Biochemist: The target is an M67 family metallopeptidase from Actinomycetota, and the binder is a nanobody.

Target sequence: MVELDTLFAKEIVEHGLREFPNEACGLIAGTDGSAVKVFTMRNMDESAMSYRLDPTEQLRVTKEIEEAGSELWGIYHTHTHTEAYPSETDRDRARWVQPFYPDVYYLVVSLSDRDSPVVRAFRITDGEVAEEELTIR

Starting nanobody: EVQLVESGGGLVQPGGSLTLSCAASGFTVSDYPMAWYRQAPGKKRELVAAIIIDGLTNYMDSVKGRFTISRDNAKNSVYLQMNSLRAEDTAVYYCARFDLGYMNKLSWGQGTLVTVSS

Modelled complex:
């Protein structure tokens, strides 16, 4: 079971709406298994169908997370036309992340209905997707 | 330009020890998650050990307690201390840098051969 503060969920959704029709992405810091800060980031692909974190921002944010004594808790991105579920590309990328951040959550937001955004959380281990029950409070 | 140069490989008897070194240039090792991978002949390249920016480490199960990844920021280098070596540890060992922003791919060195011969 995964809990996410309503303010963080709102921040993620608002970022996705601002970038629509492009995919939005970012990183989430956590402490003791709980999310504590959202880092909205530039999608270098500038695309409605893919995302890539800005390498300079990724480096800065990752250092900030580690130097603050926190950890990388989650990676999020938005889908502008499809359901809130990791694509084959997302699953493939998770294989490269897993050695370094094996406990990270993947948050996928669907904006296919922008009036009713959907946020779902997943673990991806060796390409296998396991949905986590997400409670936004 | 990013370069990773591995060294310290060689022939060792089972139960022996080796220290592998990875000298990095073109970037600062403390700024990136770093890893050691290995590839035995005819096998897929597999993770051995990883170290992230804050120093937390992750190891494959078969090497836990025997191998230690570390880094020396002053020398801009990453190390793999390998103890209690077994024949199954025979492989080419590669140092790798992880960059979350670039296609989520690794930058690789050329590798150093470790042979554990009974």
């Amino acid at each position: 079971m995964v809990e996410l503060d309503t303010l963080f969920a709102k921040e993620i959704v608002e970022h996705g709406l601002r970038e629509f029709p492009n995919e939005a992405c970012g990183l989430i810091a956590g402490t003791d298994g709980s999310a504590v800060k959202v880092f909205t980031m530039r999608n270098m692909d500038e695309s409605a169908m893919s995302y890539r974190l800005d390498p300079t921002e990724q480096l800065r944010v990752t250092k900030e997370i580690e130097e603050a004594g926190s950890e990388l808790w989650g990676i999020y991105h938005t889908h502008t036309h499809t359901e809130a579920y990791p694509s084959e590309t997302d699953r493939d990328r998770a294989r490269w992340v897993q050695p370094f951040y094996p406990d990270v959550y993947y948050l996928v937001v669907s904006l296919s209905d922008r009036d009713s955004p959907v946020v779902r959380a997943f673990r991806i281990t060796d390409g296998e997707v396991a949905e986590e029950e997400l409670t936004i409070r | 330009e990013v370069q990773l140069v591995e060294s310290g490989g060689g022939l060792v008897q089972p139960g022996g020890s080796l220290t592998l070194s990875c000298a990095a240039s073109g970037f600062t090792v403390s700024d990136y998650p770093m890893a050691w991978y290995r590839q035995a002949p005819g096998k897929k390249r597999e993770l051995v050990a990883a170290i992230i920016i804050d120093g937390l480490t992750n190891y494959m199960d078969s090497v836990k307690g025997r191998f230690t990844i570390s880094r020396d920021n002053a020398k801009n280098s990453v190390y793999l201390q390998m103890n209690s070596l077994r024949a199954e540890d025979t492989a080419v060992y590669y140092c790798a840098r992880f960059d979350l922003g670039y296609m989520n791919k690794l930058s690789w060195g050329q590798g150093t051969l470790v042979t554990v011969s009974s």

Where do they meet?

Structural biologist: On a largely helical surface, including target P55 to E66 and a hydrophobic stretch from W96 to Y101. Numbering runs sequentially along each chain, without an antibody scheme. All structures and effects on binding here are computed predictions, not measurements.

Biochemist: Each variant builds on the running best, initially our starting nanobody. Would P33W hurt its grip?

Structural biologist: Yes, it's predicted to hurt. In CDR1, P33 rests against target F100 and Y101. With tryptophan, the nanobody has no reliable placement, perhaps because there is too little room for that ring.

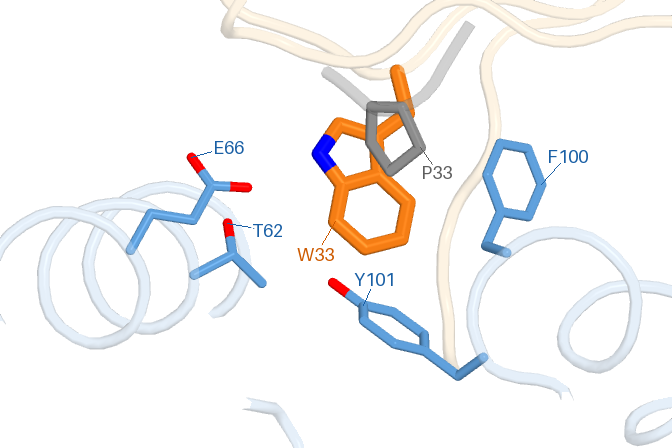
P33W near target F100 and Y101, with the old side chain gray, the new one orange and target residues blue. Dashes in these pictures mark polar contacts in a single prediction; the description keeps to bonds found in a majority of the models.

Biochemist: What's D54S likely to do to binding?

Structural biologist: Likely enhance it greatly, making this the running best. D54, in CDR2, holds a negative charge beside target E66. Serine presumably relieves that repulsion, and the backbones of binder I53 and S54 now both hydrogen-bond to E66.

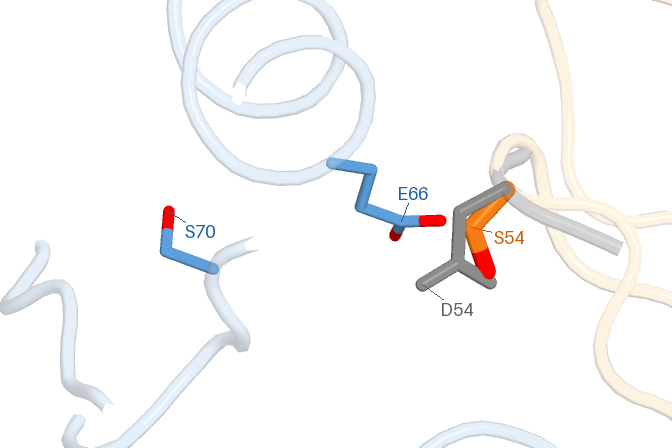
D54S beside target E66 and S70.

Biochemist: True or false: K105P would boost affinity.

Structural biologist: False; predicted affinity stays about level, so lysine remains. K105, in CDR3, has no consistent partner, whereas proline touches target W96. Binder G101, however, loses its backbone hydrogen bond to target Q58, so gains and losses may cancel.

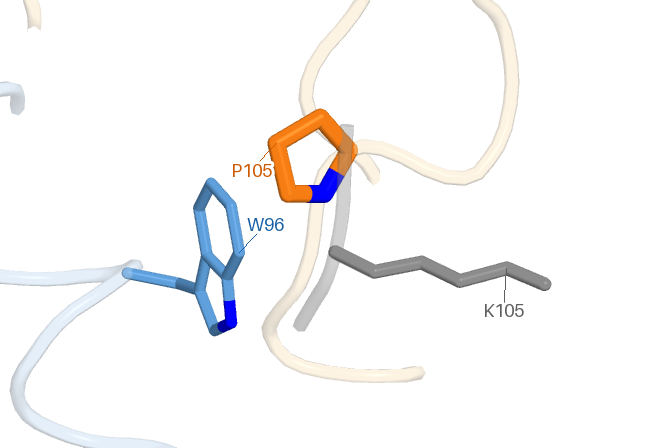
K105P beside target W96.

Biochemist: Does D31R improve or worsen binding?

Structural biologist: It's predicted to worsen it sharply. D31, in CDR1, forms a salt bridge with target K63. Arginine gives that up and lies against target L59, while binder I53 also loses contact with K63. Breaking the charge pair is the likely cost.

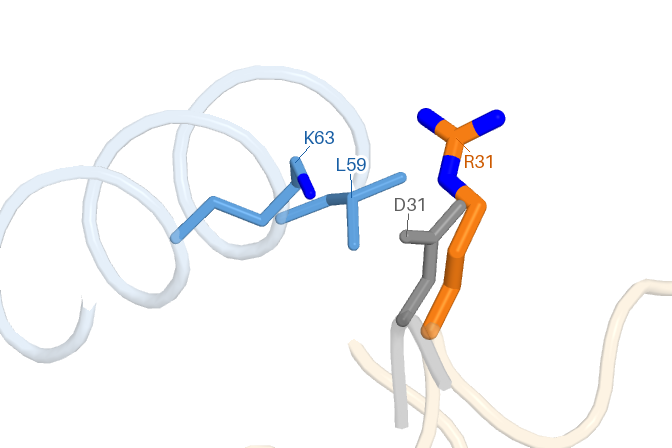
D31R with target L59 and K63.

Biochemist: True or false: S54R strengthens binding.

Structural biologist: False; modelled binding weakens. Arginine touches target E66 and hydrogen-bonds to the backbone of target S70, but serine's backbone bond to E66 disappears. A close backbone fit may matter more here than an opposite charge.

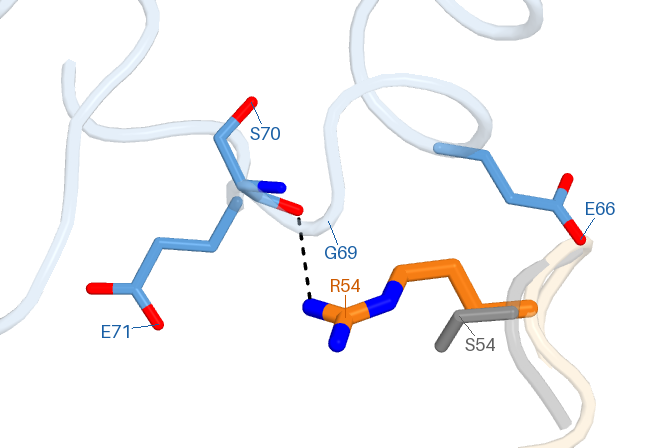
S54R among target E66, G69, S70 and E71.

Biochemist: Is binding impaired by F98L with N104R?

Structural biologist: No, it's predicted to improve, and both CDR3 edits enter the running best. Leucine keeps phenylalanine's contacts with target W96, V97 and F100. Arginine, like asparagine, touches target R93, though it brings like charges together. The contacts don't explain the gain, and neither edit can take sole credit.

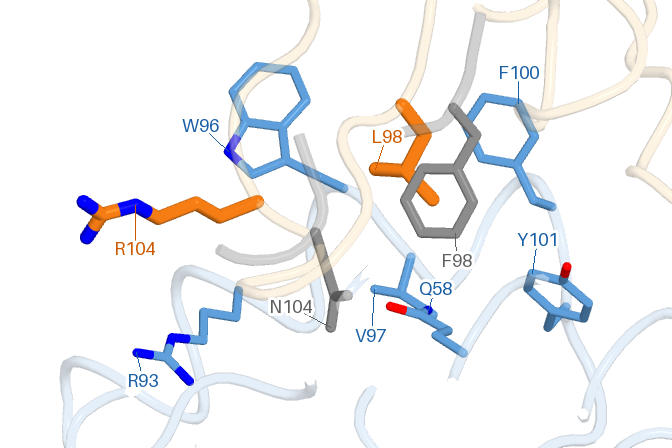
F98L and N104R with target R93, W96, V97 and F100.

Biochemist: Would P33Q hurt how the nanobody sticks?

Structural biologist: Yes, it's expected to. Glutamine retains proline's contact with target F100 and adds a hydrogen bond to target Y101, so the contacts alone don't explain the decline. Since tryptophan also fares worse, proline's compact, rigid ring may help shape CDR1.

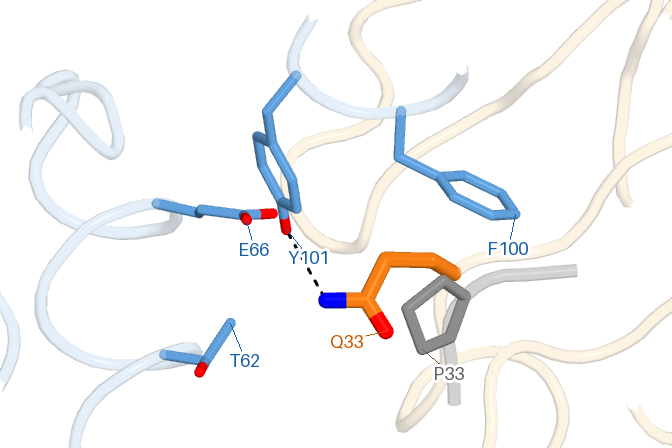
P33Q near target F100 and Y101.

Biochemist: What are P33D, A50Y and K105W together likely to do?

Structural biologist: Likely diminish binding severely. Binder P33 and A50, the latter in CDR2, both sit against target F100, while binder K105 grazes target W96. No dependable complex emerges for the variant. Charge and bulk around F100 could be responsible, but the edits can't be separated.

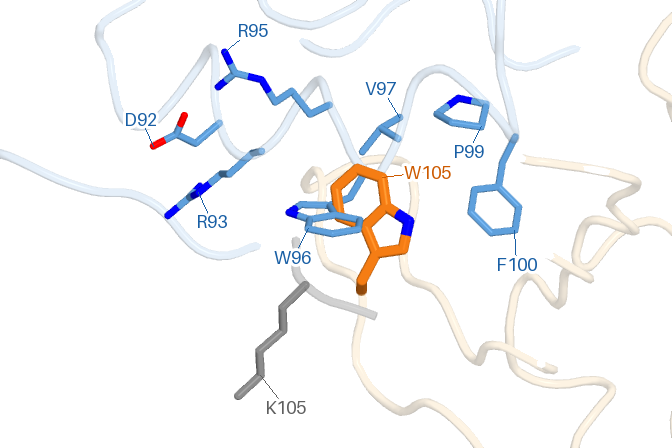
K105W near target R93 and W96, with the variant laid onto the earlier design's pose.

Biochemist: True or false: combining M34W, I53E and G101Y would raise affinity.

Structural biologist: False; predicted affinity drops steeply, and the binding arrangement becomes uncertain. Beforehand, M34 in CDR1 brushes target F100, binder I53 meets target L59, T62 and K63, and binder G101 hydrogen-bonds through its backbone to target L53 and Q58. Losing isoleucine's hydrophobic surface or crowding glycine's close approach might each contribute.

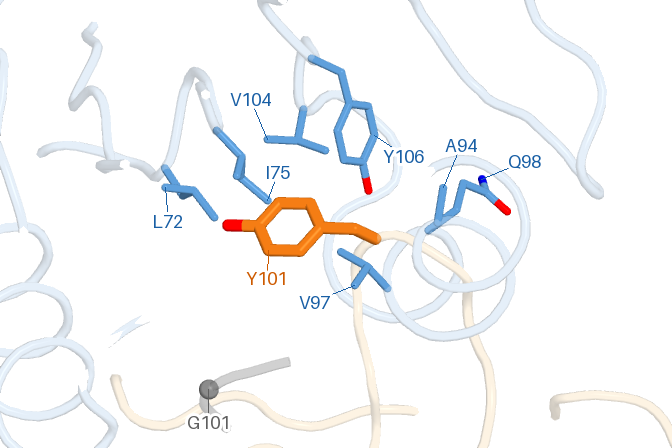
G101Y overlaid on the earlier design's pose, with target A94, V97 and Q98 among the residues drawn.

Biochemist: Can you tell me whether L98F, L100Y and K105S together improve or worsen binding?

Structural biologist: They improve it in the prediction, and all three join the running best. In CDR3, L100 touches target P55 and Q58; tyrosine extends along that helix to L59 and T62 too. The restored binder F98 meets target V97 and F100, and binder S105, like lysine, only skims target W96. Broader helix coverage plausibly helps, though no edit is isolated.

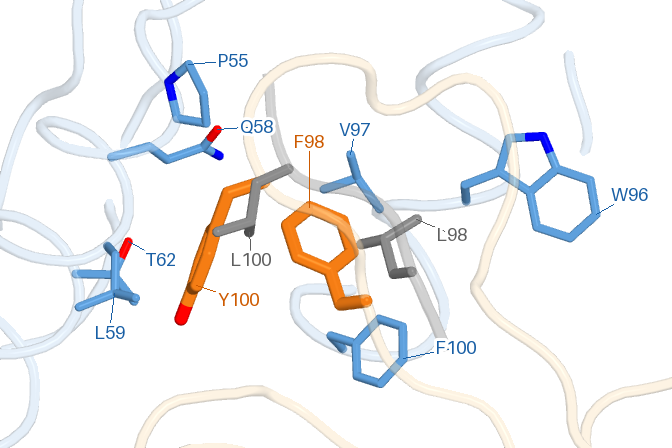
L100Y and L98F with target P55, Q58, L59, T62, V97 and F100.

Biochemist: True or false: M34F tightens binding.

Structural biologist: False; computed binding is essentially unchanged, so methionine stays. Either side chain hardly reaches target F100, suggesting this position contributes little directly.

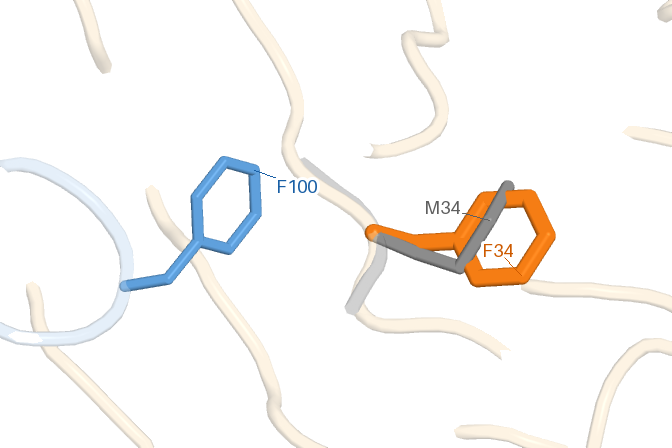
M34F near target F100.

Biochemist: Is binding impaired by F98S, Y102G and S105D together?

Structural biologist: Yes, heavily, by prediction. Serine at binder 98 keeps target F100 but loses V97. Binder Y102 leans on target R52, which glycine scarcely reaches, and binder 105 remains marginal beside target W96. Stripping two aromatic rings from CDR3 probably removes useful packing, though the added charge could matter too.

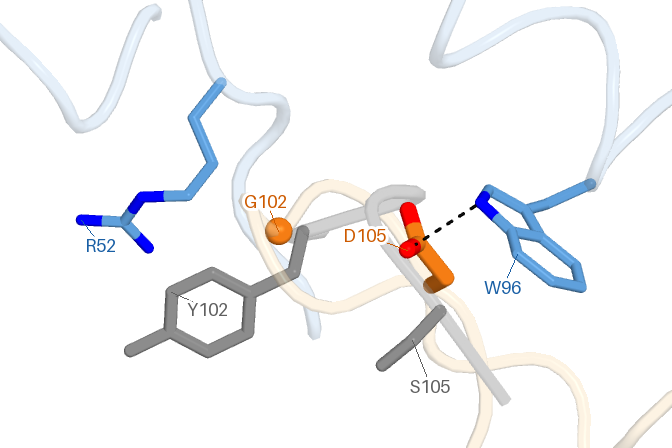
Y102G and S105D with target R52 and W96.

Biochemist: Would Y100R with G101T hurt the nanobody's hold?

Structural biologist: Yes, it's predicted to hurt badly, leaving no trustworthy placement. Binder Y100 covers the target helix from P55 to T62, and binder G101 makes a backbone hydrogen bond to target Q58. A charged side chain followed by a branched one may not fit so close to that helix.

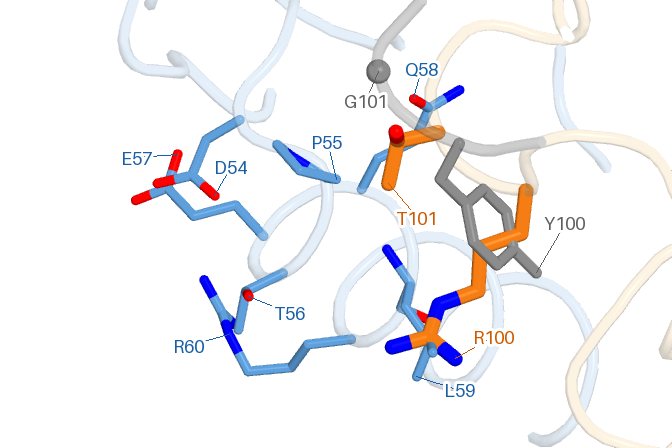
Y100R and G101T laid onto the earlier design's pose, near target P55, Q58 and L59.

Biochemist: What's S54E with L106V likely to do?

Structural biologist: Likely weaken binding greatly. Binder S54 hydrogen-bonds to target E66, and L106 in CDR3 rests on target W96; the variant's contacts can't be confidently assigned. Glutamate may revive the repulsion suspected with aspartate, while the shorter valine may fall short of W96.

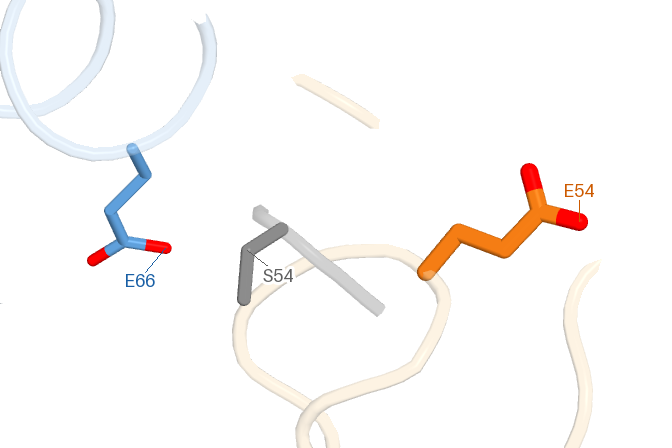
S54E beside target E66, overlaid on the earlier design's pose.

Biochemist: True or false: I53M with Y100A would boost affinity.

Structural biologist: False; expected affinity falls a long way. Methionine preserves isoleucine's contacts with target K63 and E66 and adds T62. Alanine keeps target P55, Q58 and L59 but loses T62, and binder D31 no longer packs against target K63. Losing tyrosine's broad surface is a plausible cause, but methionine may share the blame.

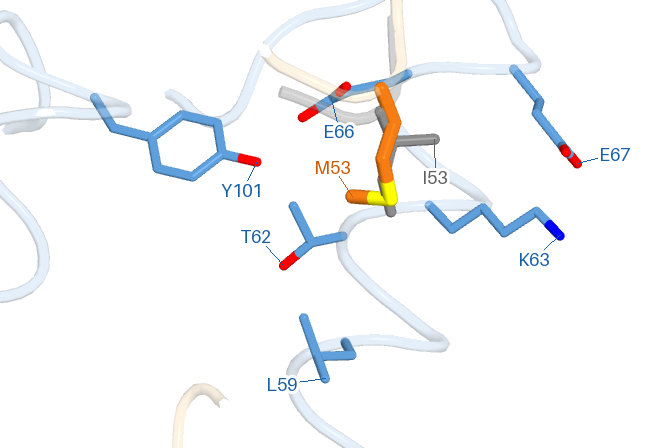
I53M with target T62, K63 and E66.

Biochemist: Which design is best overall?

Structural biologist: The one carrying D54S, L100Y, N104R and K105S. Its modelled interface is confident, and its predicted binding is far better than the starting nanobody's.

Final sequence: EVQLVESGGGLVQPGGSLTLSCAASGFTVSDYPMAWYRQAPGKKRELVAAIIISGLTNYMDSVKGRFTISRDNAKNSVYLQMNSLRAEDTAVYYCARFDYGYMRSLSWGQGTLVTVSS

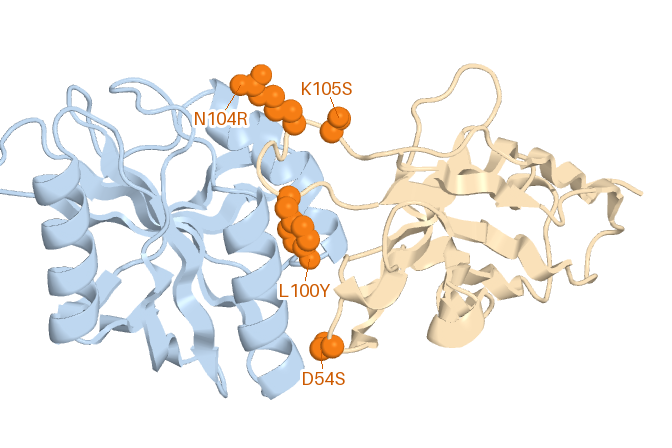
The final complex, with the target pale blue, the binder pale orange and side chains differing from the start as orange spheres.

Biochemist: So what does this target want from a binder?

Structural biologist: The predictions favor an acidic residue at binder 31 to pair with target K63, and a small, neutral one at binder 54, where the backbone approaches target E66. Around target F100, they favor compact P33 and A50 on the binder, plus phenylalanine or leucine at 98.

Along the target's P55 to E66 helix, the preferred binder combination is hydrophobic I53, aromatic Y100 and G101. Binder Y102 and L106 add packing against target R52 and W96, respectively. Support for these, and for positions 50 and 98, comes only from combined edits. Binder 34 and 105 look more tolerant.

The predictions argue against arginine at binder 31, acids or arginine at 54, replacing P33, and combinations that strip CDR3's aromatic rings or crowd its glycine.